# Nanobody substitutions against a Marinomonas SprT-like protein

The target was the SprT-like domain-containing protein from Marinomonas.

Target sequence: MFDCMNTNTSIDLEILELQHQVELCFELAETFFNHKFQPSHCNFKQKGRAAGTAHLQKNELRFNHFMYQQDPVEFLNTVVPHEVAHIIVYQIYGTSVRPHGKEWQAVMKKVYQLSPNRTHTFDLPPTKNSYLYACTCRQHEFTKRRHSRAQKGVEYICKQCHSCLTFIKDMHQTESATSNDM

Starting nanobody, numbered sequentially rather than by an antibody scheme: QVQLVESGGGLVQPGGSLRLSCAASGFTFNEYMMNWVRQPPGKGLEWVSAITRRGRYTYYADSVEGRFTIIRDNDKKMVYLQMTSLKTEDTAVYYCARVDFTLGRRRSLSLAPEGQGTQVTVSS

Predicted starting complex, target first:
């Protein structure tokens, strides 16, 4: 068994896994439609609340690395076919059909054996400013570094009202986000 | 039985070129993404390059990008690594490897050599 390869090699393997799954999804569609498709190239450029996006004219799929890492098997089995289905619909019907319309729904159901849901259940990435502080005049969002320093006794002063900032709450959320503006 | 047989290595001067070959047998070759990995003297394995099952997309480590080209021939069950502008840092045993993306909760993203490899030595 290999020991862990270097850090760059680890993310390269994740991209290879995504690309492999993308191509398997295209092959299922080729069999179903008896049609040759141009498989998309994929990457981890998707950020924010969406699990992935399909960029039809570039034949590109962008996937959310944070969400992939939460449950790669679930991601590969649901998000990847979801985005590939958009490319399949585009390559067959062009831009004349609705993105999540009956054509996309049929591909999801008949080719991939999936419910045509527009949403996912992955957690959102944590915000960069995850801790709430307040002074007399307003609220301030602190990074983890500033929060840690404040807990160790560093005092932070509001530049506007000159009052000391006091900790209110940890804003880190464990809510699952439901979003598929893919 | 799965076999991957690497060949085409040798001694070459810096700036030179080599083409490595990998002959595959004992598995459904066109169902696997193929890779080159290398082991420099006294070091662990480094991933070098990958090519998709049908050959449409290729991937390279930053250290070899622009100098190496991976090619596959599914009819002949061959993988190649065309190396140009070779550097002393490219000195290693080179292996081809297939990747098995086993789905499940305990999957491993790893590459394992299955052949003996082929030695590439770049020195003046």
């Amino acid at each position: 068994m290999f020991d862990c390869m270097n850090t760059n090699t680890s993310i390269d393997l994740e991209i290879l896994e995504l690309q492999h799954q993308v191509e398997l999804c295209f092959e299922l569609a080729e069999t179903f439609f008896n049609h040759k498709f141009q498989p998309s190239h994929c990457n981890f450029k998707q950020k924010g609340r969406a699990a992935g996006t399909a960029h039809l004219q570039k034949n590109e799929l962008r996937f959310n690395h944070f969400m992939y890492q939460q449950d790669p098997v679930e991601f590969l089995n649901t998000v990847v076919p979801h985005e590939v289905a958009h490319i399949i619909v585009y390559q067959i019907y062009g831009t004349s059909v609705r993105p999540h319309g009956k054509e996309w729904q049929a591909v999801m159901k008949k080719v991939y054996q999936l419910s045509p849901n527009r949403t996912h259940t992955f957690d959102l990435p944590p915000t960069k400013n995850s801790y709430l502080y307040a002074c007399t005049c307003r609220q301030h969002e602190f990074t983890k570094r500033r929060h840690s320093r404040a807990q160790k006794g560093v005092e932070y002063i509001c530049k506007q009202c000159h009052s000391c900032l006091t900790f209110i709450k940890d804003m880190h959320q464990t809510e699952s986000a439901t979003s598929n503006d893919m | 039985q799965v076999q991957l047989v690497e060949s085409g290595g040798g001694l070459v001067q810096p700036g030179g070129s080599l083409r490595l070959s990998c002959a595959a047998s004992g598995f459904t070759f066109n169902e696997y993404m193929m890779n080159w990995v290398r082991q420099p003297p006294g070091k662990g394995l480094e991933w070098v390059s990958a090519i998709t099952r049908r050959g449409r997309y290729t991937y390279y480590a930053d250290s070899v990008e622009g100098r190496f080209t991976i090619i596959r021939d599914n009819d002949k069950k061959m993988v190649y690594l065309q190396m140009t502008s070779l550097k002393t840092e490219d000195t290693a045993v080179y292996y081809c490897a297939r990747v098995d993306f086993t789905l499940g909760r305990r999957r491993s993203l790893s590459l394992a050599p299955e052949g003996q490899g082929t030695q590439v030595t770049v020195s003046s």

All structures and binding effects here were model predictions, and experiments might show something different.

## CDR3 and position 57 of CDR2

Step 1 changed Leu111 to Ile in the binder's CDR3 loop, and computed binding went up. Leucine had rested against target Met5 and Leu13, whereas isoleucine only grazed Cys4, Thr7 and Leu13. Binder Trp47 also lost its contact with target Met5, as did binder Arg56 with target Gln38. Isoleucine is similarly hydrophobic but branches closer to the backbone, which may have suited the loop, though the thinner contacts did not explain the gain. This variant became the incumbent, the design to build on and compare against.

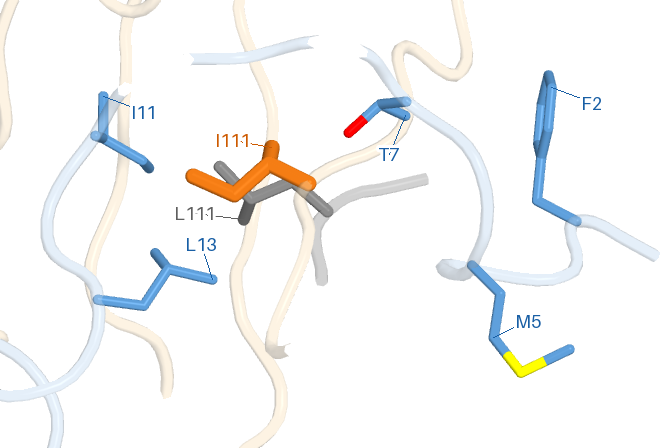
Leu111 to Ile, with the old side chain in gray, the new one in orange, and target residues including Met5, Thr7 and Leu13 in blue. Each close-up shows one of several predicted models, with close polar atoms joined by dashes; the text counts only contacts that most of the models share.

In step 2, the CDR2 substitution Tyr57 to Phe was predicted to be neutral. Tyrosine had lain against target Gln19, Ser40 and His41, where a helix meets a short strand, and had hydrogen-bonded to the backbone of Pro39 and His41. Phenylalanine lost those bonds but kept the packing and extended it to Pro39. The pose moved, and binder Arg56 gained a salt bridge to target Glu30. The hydroxyl therefore seemed dispensable here, although the new bridge may have offset its loss. The incumbent kept Tyr57.

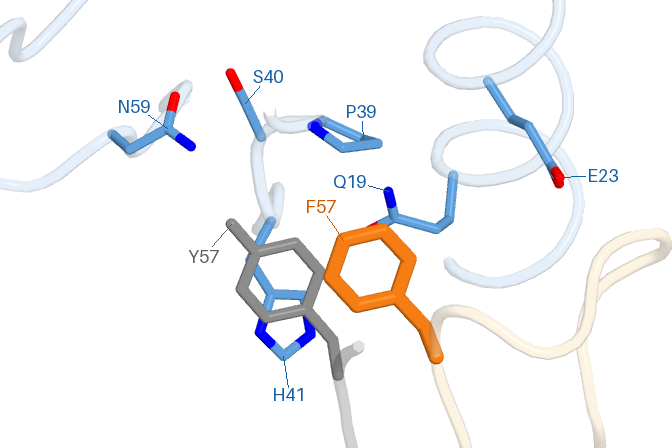
Tyr57 to Phe, shown with target Gln19, Pro39, Ser40 and His41.

Step 3 took CDR3 Arg105 to Phe, and the variant was predicted to bind worse. Arginine had made only glancing contact with target Glu17, and phenylalanine found no lasting partner, so direct contacts explained little. Possibly a positive charge was useful near this glutamate-rich helix, or an exposed aromatic ring suited the loop poorly. Arg105 stayed.

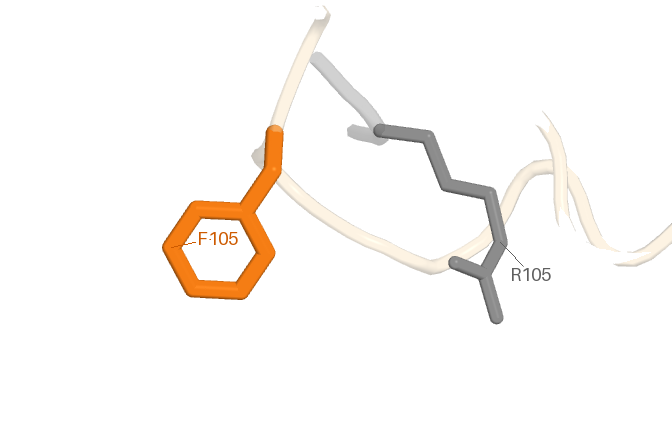
Arg105 to Phe, with the earlier binder superimposed on the new pose and no target residue near enough to draw.

Tyr57 to Arg, in step 4, was expected to reduce affinity. Arginine held on to target His41 but gave up the packing against Gln19 and Ser40, along with the backbone hydrogen bonds. Binder Arg56 again paired with target Glu30, without making up the difference. A long, flexible, charged chain probably settled against this patch less well than a ring, and the substitution was dropped.

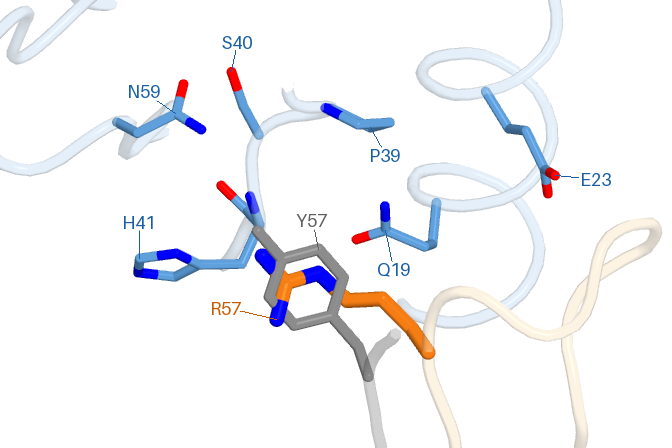
Tyr57 to Arg beside target Gln19, Glu23 and the stretch from Pro39 to His41.

## The helix face around target Leu16 and His20

Step 5 changed Asn35 to Leu, just past the binder's CDR1 loop, and computed binding went down. Both side chains merely brushed target Leu16, so the added hydrophobicity bought no new packing, and the binder moved on the target. The contacts gave no clear cause. This position often helps support an antibody's loops, and leucine may have disturbed that support. The incumbent was unchanged.

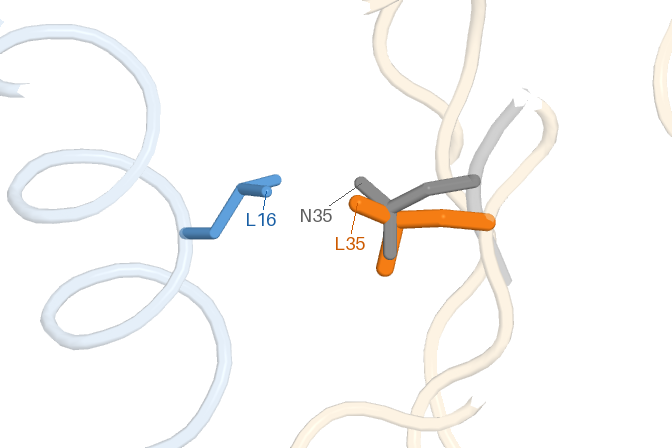
Asn35 to Leu, with target Leu16.

With Phe101 to Leu in CDR3, the step 6 variant was much less likely to bind, by the model. The phenyl ring had spanned target Leu16, Glu17 and His20, about a turn of helix. Leucine reached Glu17 and His20 but missed Leu16, the pose changed, and binder Arg54 stopped packing against target Glu27. Hydrophobic character alone seemed insufficient without the breadth of the ring, and Phe101 was retained.

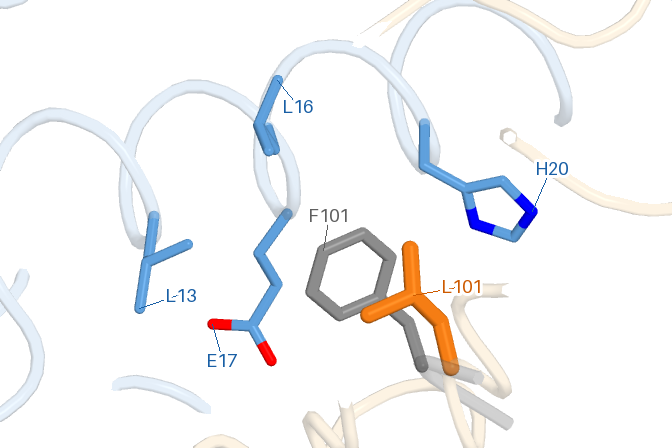
Phe101 to Leu, facing target Leu13, Leu16, Glu17 and His20.

In step 7, Met33 to Gln in CDR1 was predicted to be deleterious. Methionine had pressed against target Leu16 and His20. Glutamine still touched Leu16 and added a hydrogen bond to its backbone, but lost His20. An amide must shed water to enter an interface, and a bond to a helix backbone that is largely satisfied already may not have repaid that cost. Met33 remained.

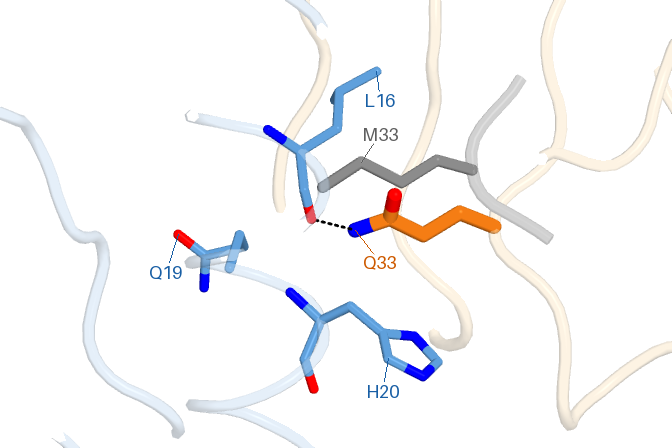
Met33 to Gln among target Leu16, Gln19 and His20.

Step 8, Arg53 to Thr in CDR2, sent computed binding sharply down. Arginine had formed a salt bridge with target Glu27, farther along the helix, while the short, uncharged threonine only skimmed His20 and Glu23. The binder repositioned, and its Tyr57 picked up contact with target Pro39. Losing both the charge and the reach needed for Glu27 was the likely cause, and the incumbent kept Arg53.

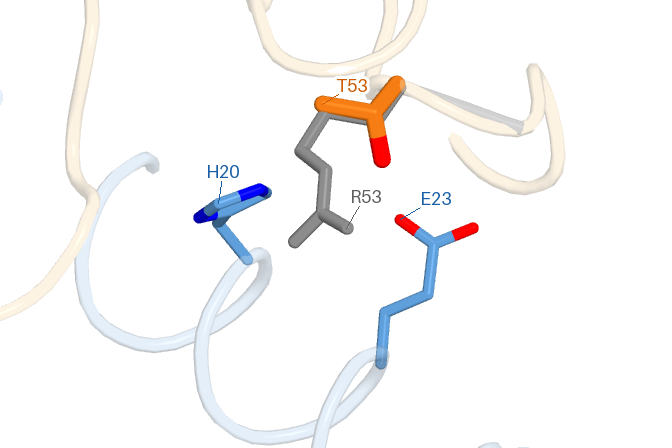
Arg53 to Thr near target His20 and Glu23, with the earlier binder overlaid on the new pose.

Step 9 changed Phe101 to Val, and this variant was predicted to bind far worse. The model could not place it reliably on the target, so no new contacts could be read. Valine is shorter even than leucine and presumably could not cover target Leu16, Glu17 and His20 as the ring had. It was not carried forward.

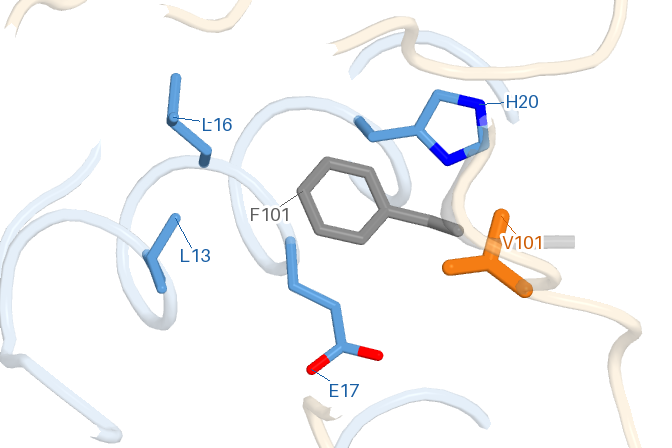
Phe101 to Val, shown with target Leu13, Leu16, Glu17 and His20.

## CDR2 where the target's helix meets its strand

Tyr57 to Pro, in step 10, was expected to enhance affinity. Proline sat against target Gln19 and His41, without tyrosine's Ser40 contact or backbone hydrogen bonds, and the binder settled differently. Binder Thr52 now touched target Gln19, binder Arg53 gained a salt bridge to target Glu23, and binder Tyr59 hydrogen-bonded to the backbone of target Cys42. In exchange, binder Arg54 lost its packing and salt bridge with target Glu27, and binder Arg56 left target Pro39. Because proline restricts the backbone, the benefit plausibly came from reseating CDR2 as a whole. The design with Pro57 and Ile111 became the incumbent.

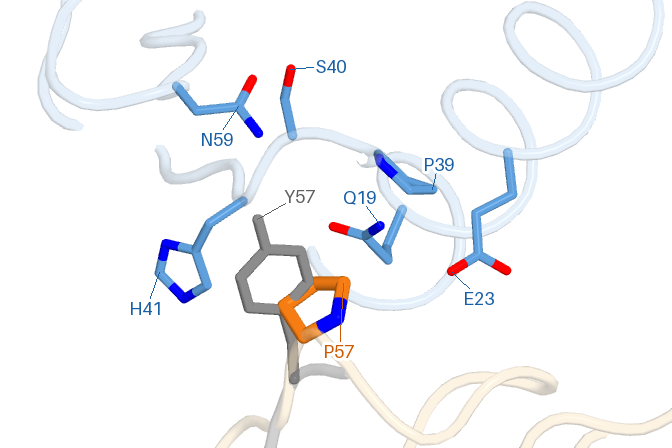
Tyr57 to Pro, with target Gln19, Glu23, Pro39, Ser40 and His41.

Step 11 took Tyr59 to Val, at the far end of CDR2, and was predicted to be strongly deleterious. In the incumbent, this tyrosine had lain across target Ile15, Leu16, Gln19 and His41, with hydrogen bonds to Gln19 and the Cys42 backbone. The valine variant yielded no dependable placement. A small aliphatic side chain probably could neither bridge helix and strand nor replace the polar bonds, and Tyr59 stayed.

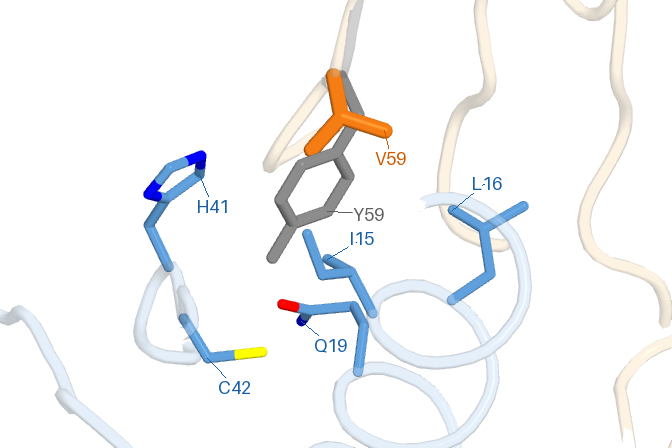
Tyr59 to Val, with the variant overlaid on the earlier pose beside target Ile15, Leu16, Gln19, His41 and Cys42.

Step 12 combined Arg56 to Phe and Pro57 to Tyr in CDR2 with Thr102 to Ser in CDR3, and the result was more likely to bind, by the model. Arg56 had only grazed target Glu23, whereas Phe56 lay against target Gln38 and Pro39, a reasonable match because aromatic rings stack well on proline. The restored Tyr57 covered target Gln19, Pro39, Ser40 and His41 and regained its backbone hydrogen bonds. Neither residue at binder position 102 engaged the target consistently.

Elsewhere, binder Arg54 recovered its packing and salt bridge with target Glu27, and binder Arg53 traded its bridge to target Glu23 for contact with His20. Binder Met33 and Thr52 both lost target Gln19. The neighboring aromatic rings offered a plausible explanation, but no substitution could be credited individually. All three entered the incumbent.

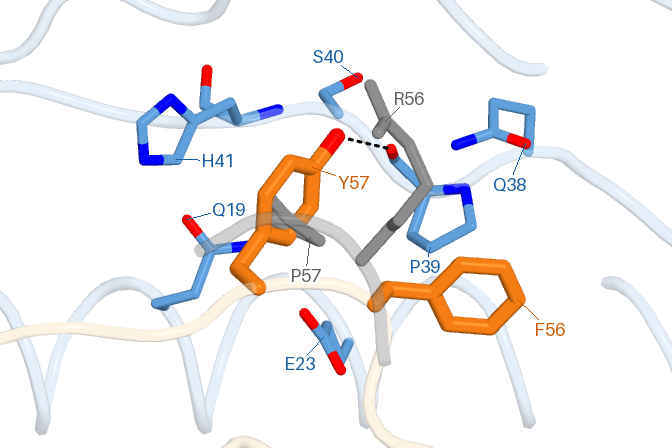
Pro57 to Tyr and Arg56 to Phe, with target Gln19, Gln38, Pro39, Ser40 and His41.

## The patches at target Glu17 and His41

In step 13, Leu109 to Gly in CDR3 left computed binding about the same. Leucine had leaned on target Leu13 and Glu17, while glycine, having no side chain, made no persistent contact. That packing apparently contributed little, or added loop flexibility balanced its loss. The incumbent kept Leu109.

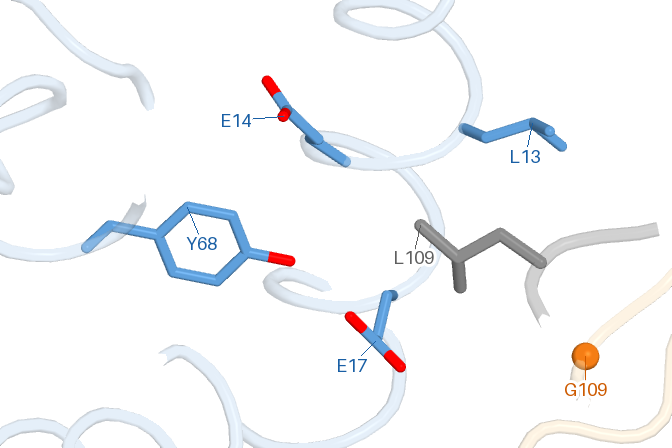
Leu109 to Gly near target Leu13, Glu14, Glu17 and Tyr68.

Step 14 changed Phe101 to Arg, which was expected to reduce affinity. Arginine touched target His20 and hydrogen-bonded to it, but lost Leu16 and Glu17, forming no salt bridge with the latter despite its charge. The predicted penalty was smaller than those of leucine and valine in an earlier incumbent, perhaps because the hydrogen bond gave something back. Broad coverage of the helix again seemed to matter, and Phe101 was retained.

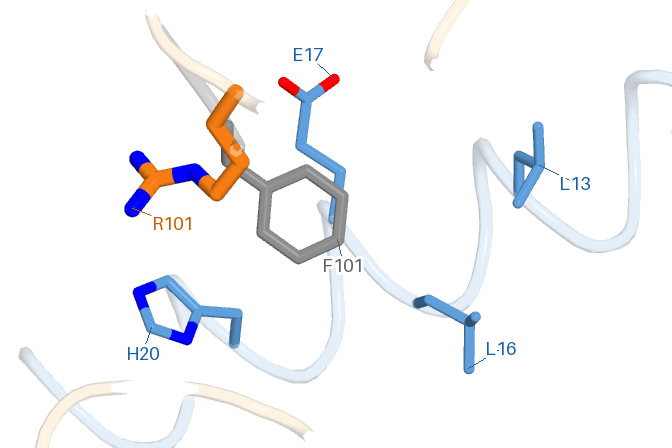
Phe101 to Arg, facing target Leu13, Leu16, Glu17 and His20.

After Tyr57 to Leu in step 15, the design was predicted to bind much worse. Leucine kept target Gln19 and His41 but lost Pro39, Ser40 and the backbone hydrogen bonds. Binder Phe56 lost target Gln38, and binder Thr52 lost its packing and hydrogen bond with target Glu23. That glutamate instead took backbone hydrogen bonds from binder Arg53 and Arg54, plus a salt bridge from Arg54. Proline had touched the same target residues as leucine and fared well, though next to Arg56, so the direct contacts could not explain the drop. Leucine may have offered neither an aromatic face nor proline's backbone constraint. The incumbent stood.

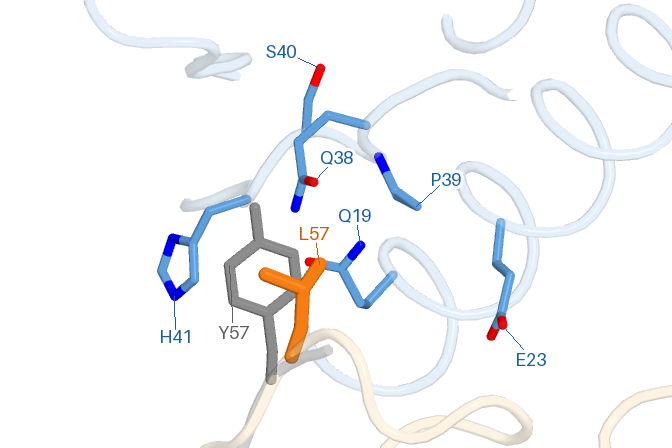
Tyr57 to Leu beside target Gln19, Glu23 and the stretch from Gln38 to His41.

## The whole interface

The best design overall came from step 12 and was predicted to bind far better than the starting nanobody. It carried Arg56 to Phe, Thr102 to Ser and Leu111 to Ile, with position 57 back at tyrosine.

Final sequence: QVQLVESGGGLVQPGGSLRLSCAASGFTFNEYMMNWVRQPPGKGLEWVSAITRRGFYTYYADSVEGRFTIIRDNDKKMVYLQMTSLKTEDTAVYYCARVDFSLGRRRSLSIAPEGQGTQVTVSS

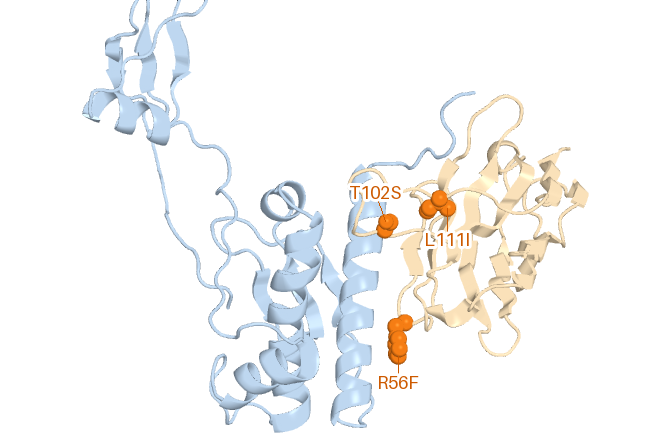
The final complex, with the target in pale blue, the binder in pale orange, and side chains that differ from the start as orange spheres.

The predictions favored a binder that covered the target helix around Leu16 and His20 with broad nonpolar side chains, namely an aromatic ring at binder position 101 and methionine at 33. They also favored tyrosine at 59, combining packing with a hydrogen bond to target Gln19, and a long positive side chain at 53 to reach target Glu27. Binder Arg54 complemented the same acidic stretch, though it was never varied. Beside the target strand, position 57 did well with an aromatic ring or, in a shifted pose, proline, while Phe56 was supported only as part of a combination. In CDR3, isoleucine was preferred to leucine at 111, and the side chain at 109 appeared expendable.

The predictions weighed most heavily against aliphatic replacements for the key rings (leucine or valine at 101, valine at 59, leucine at 57) and against threonine at 53. They also disfavored arginine at 57 or 101, glutamine at 33, leucine at 35 and phenylalanine at 105.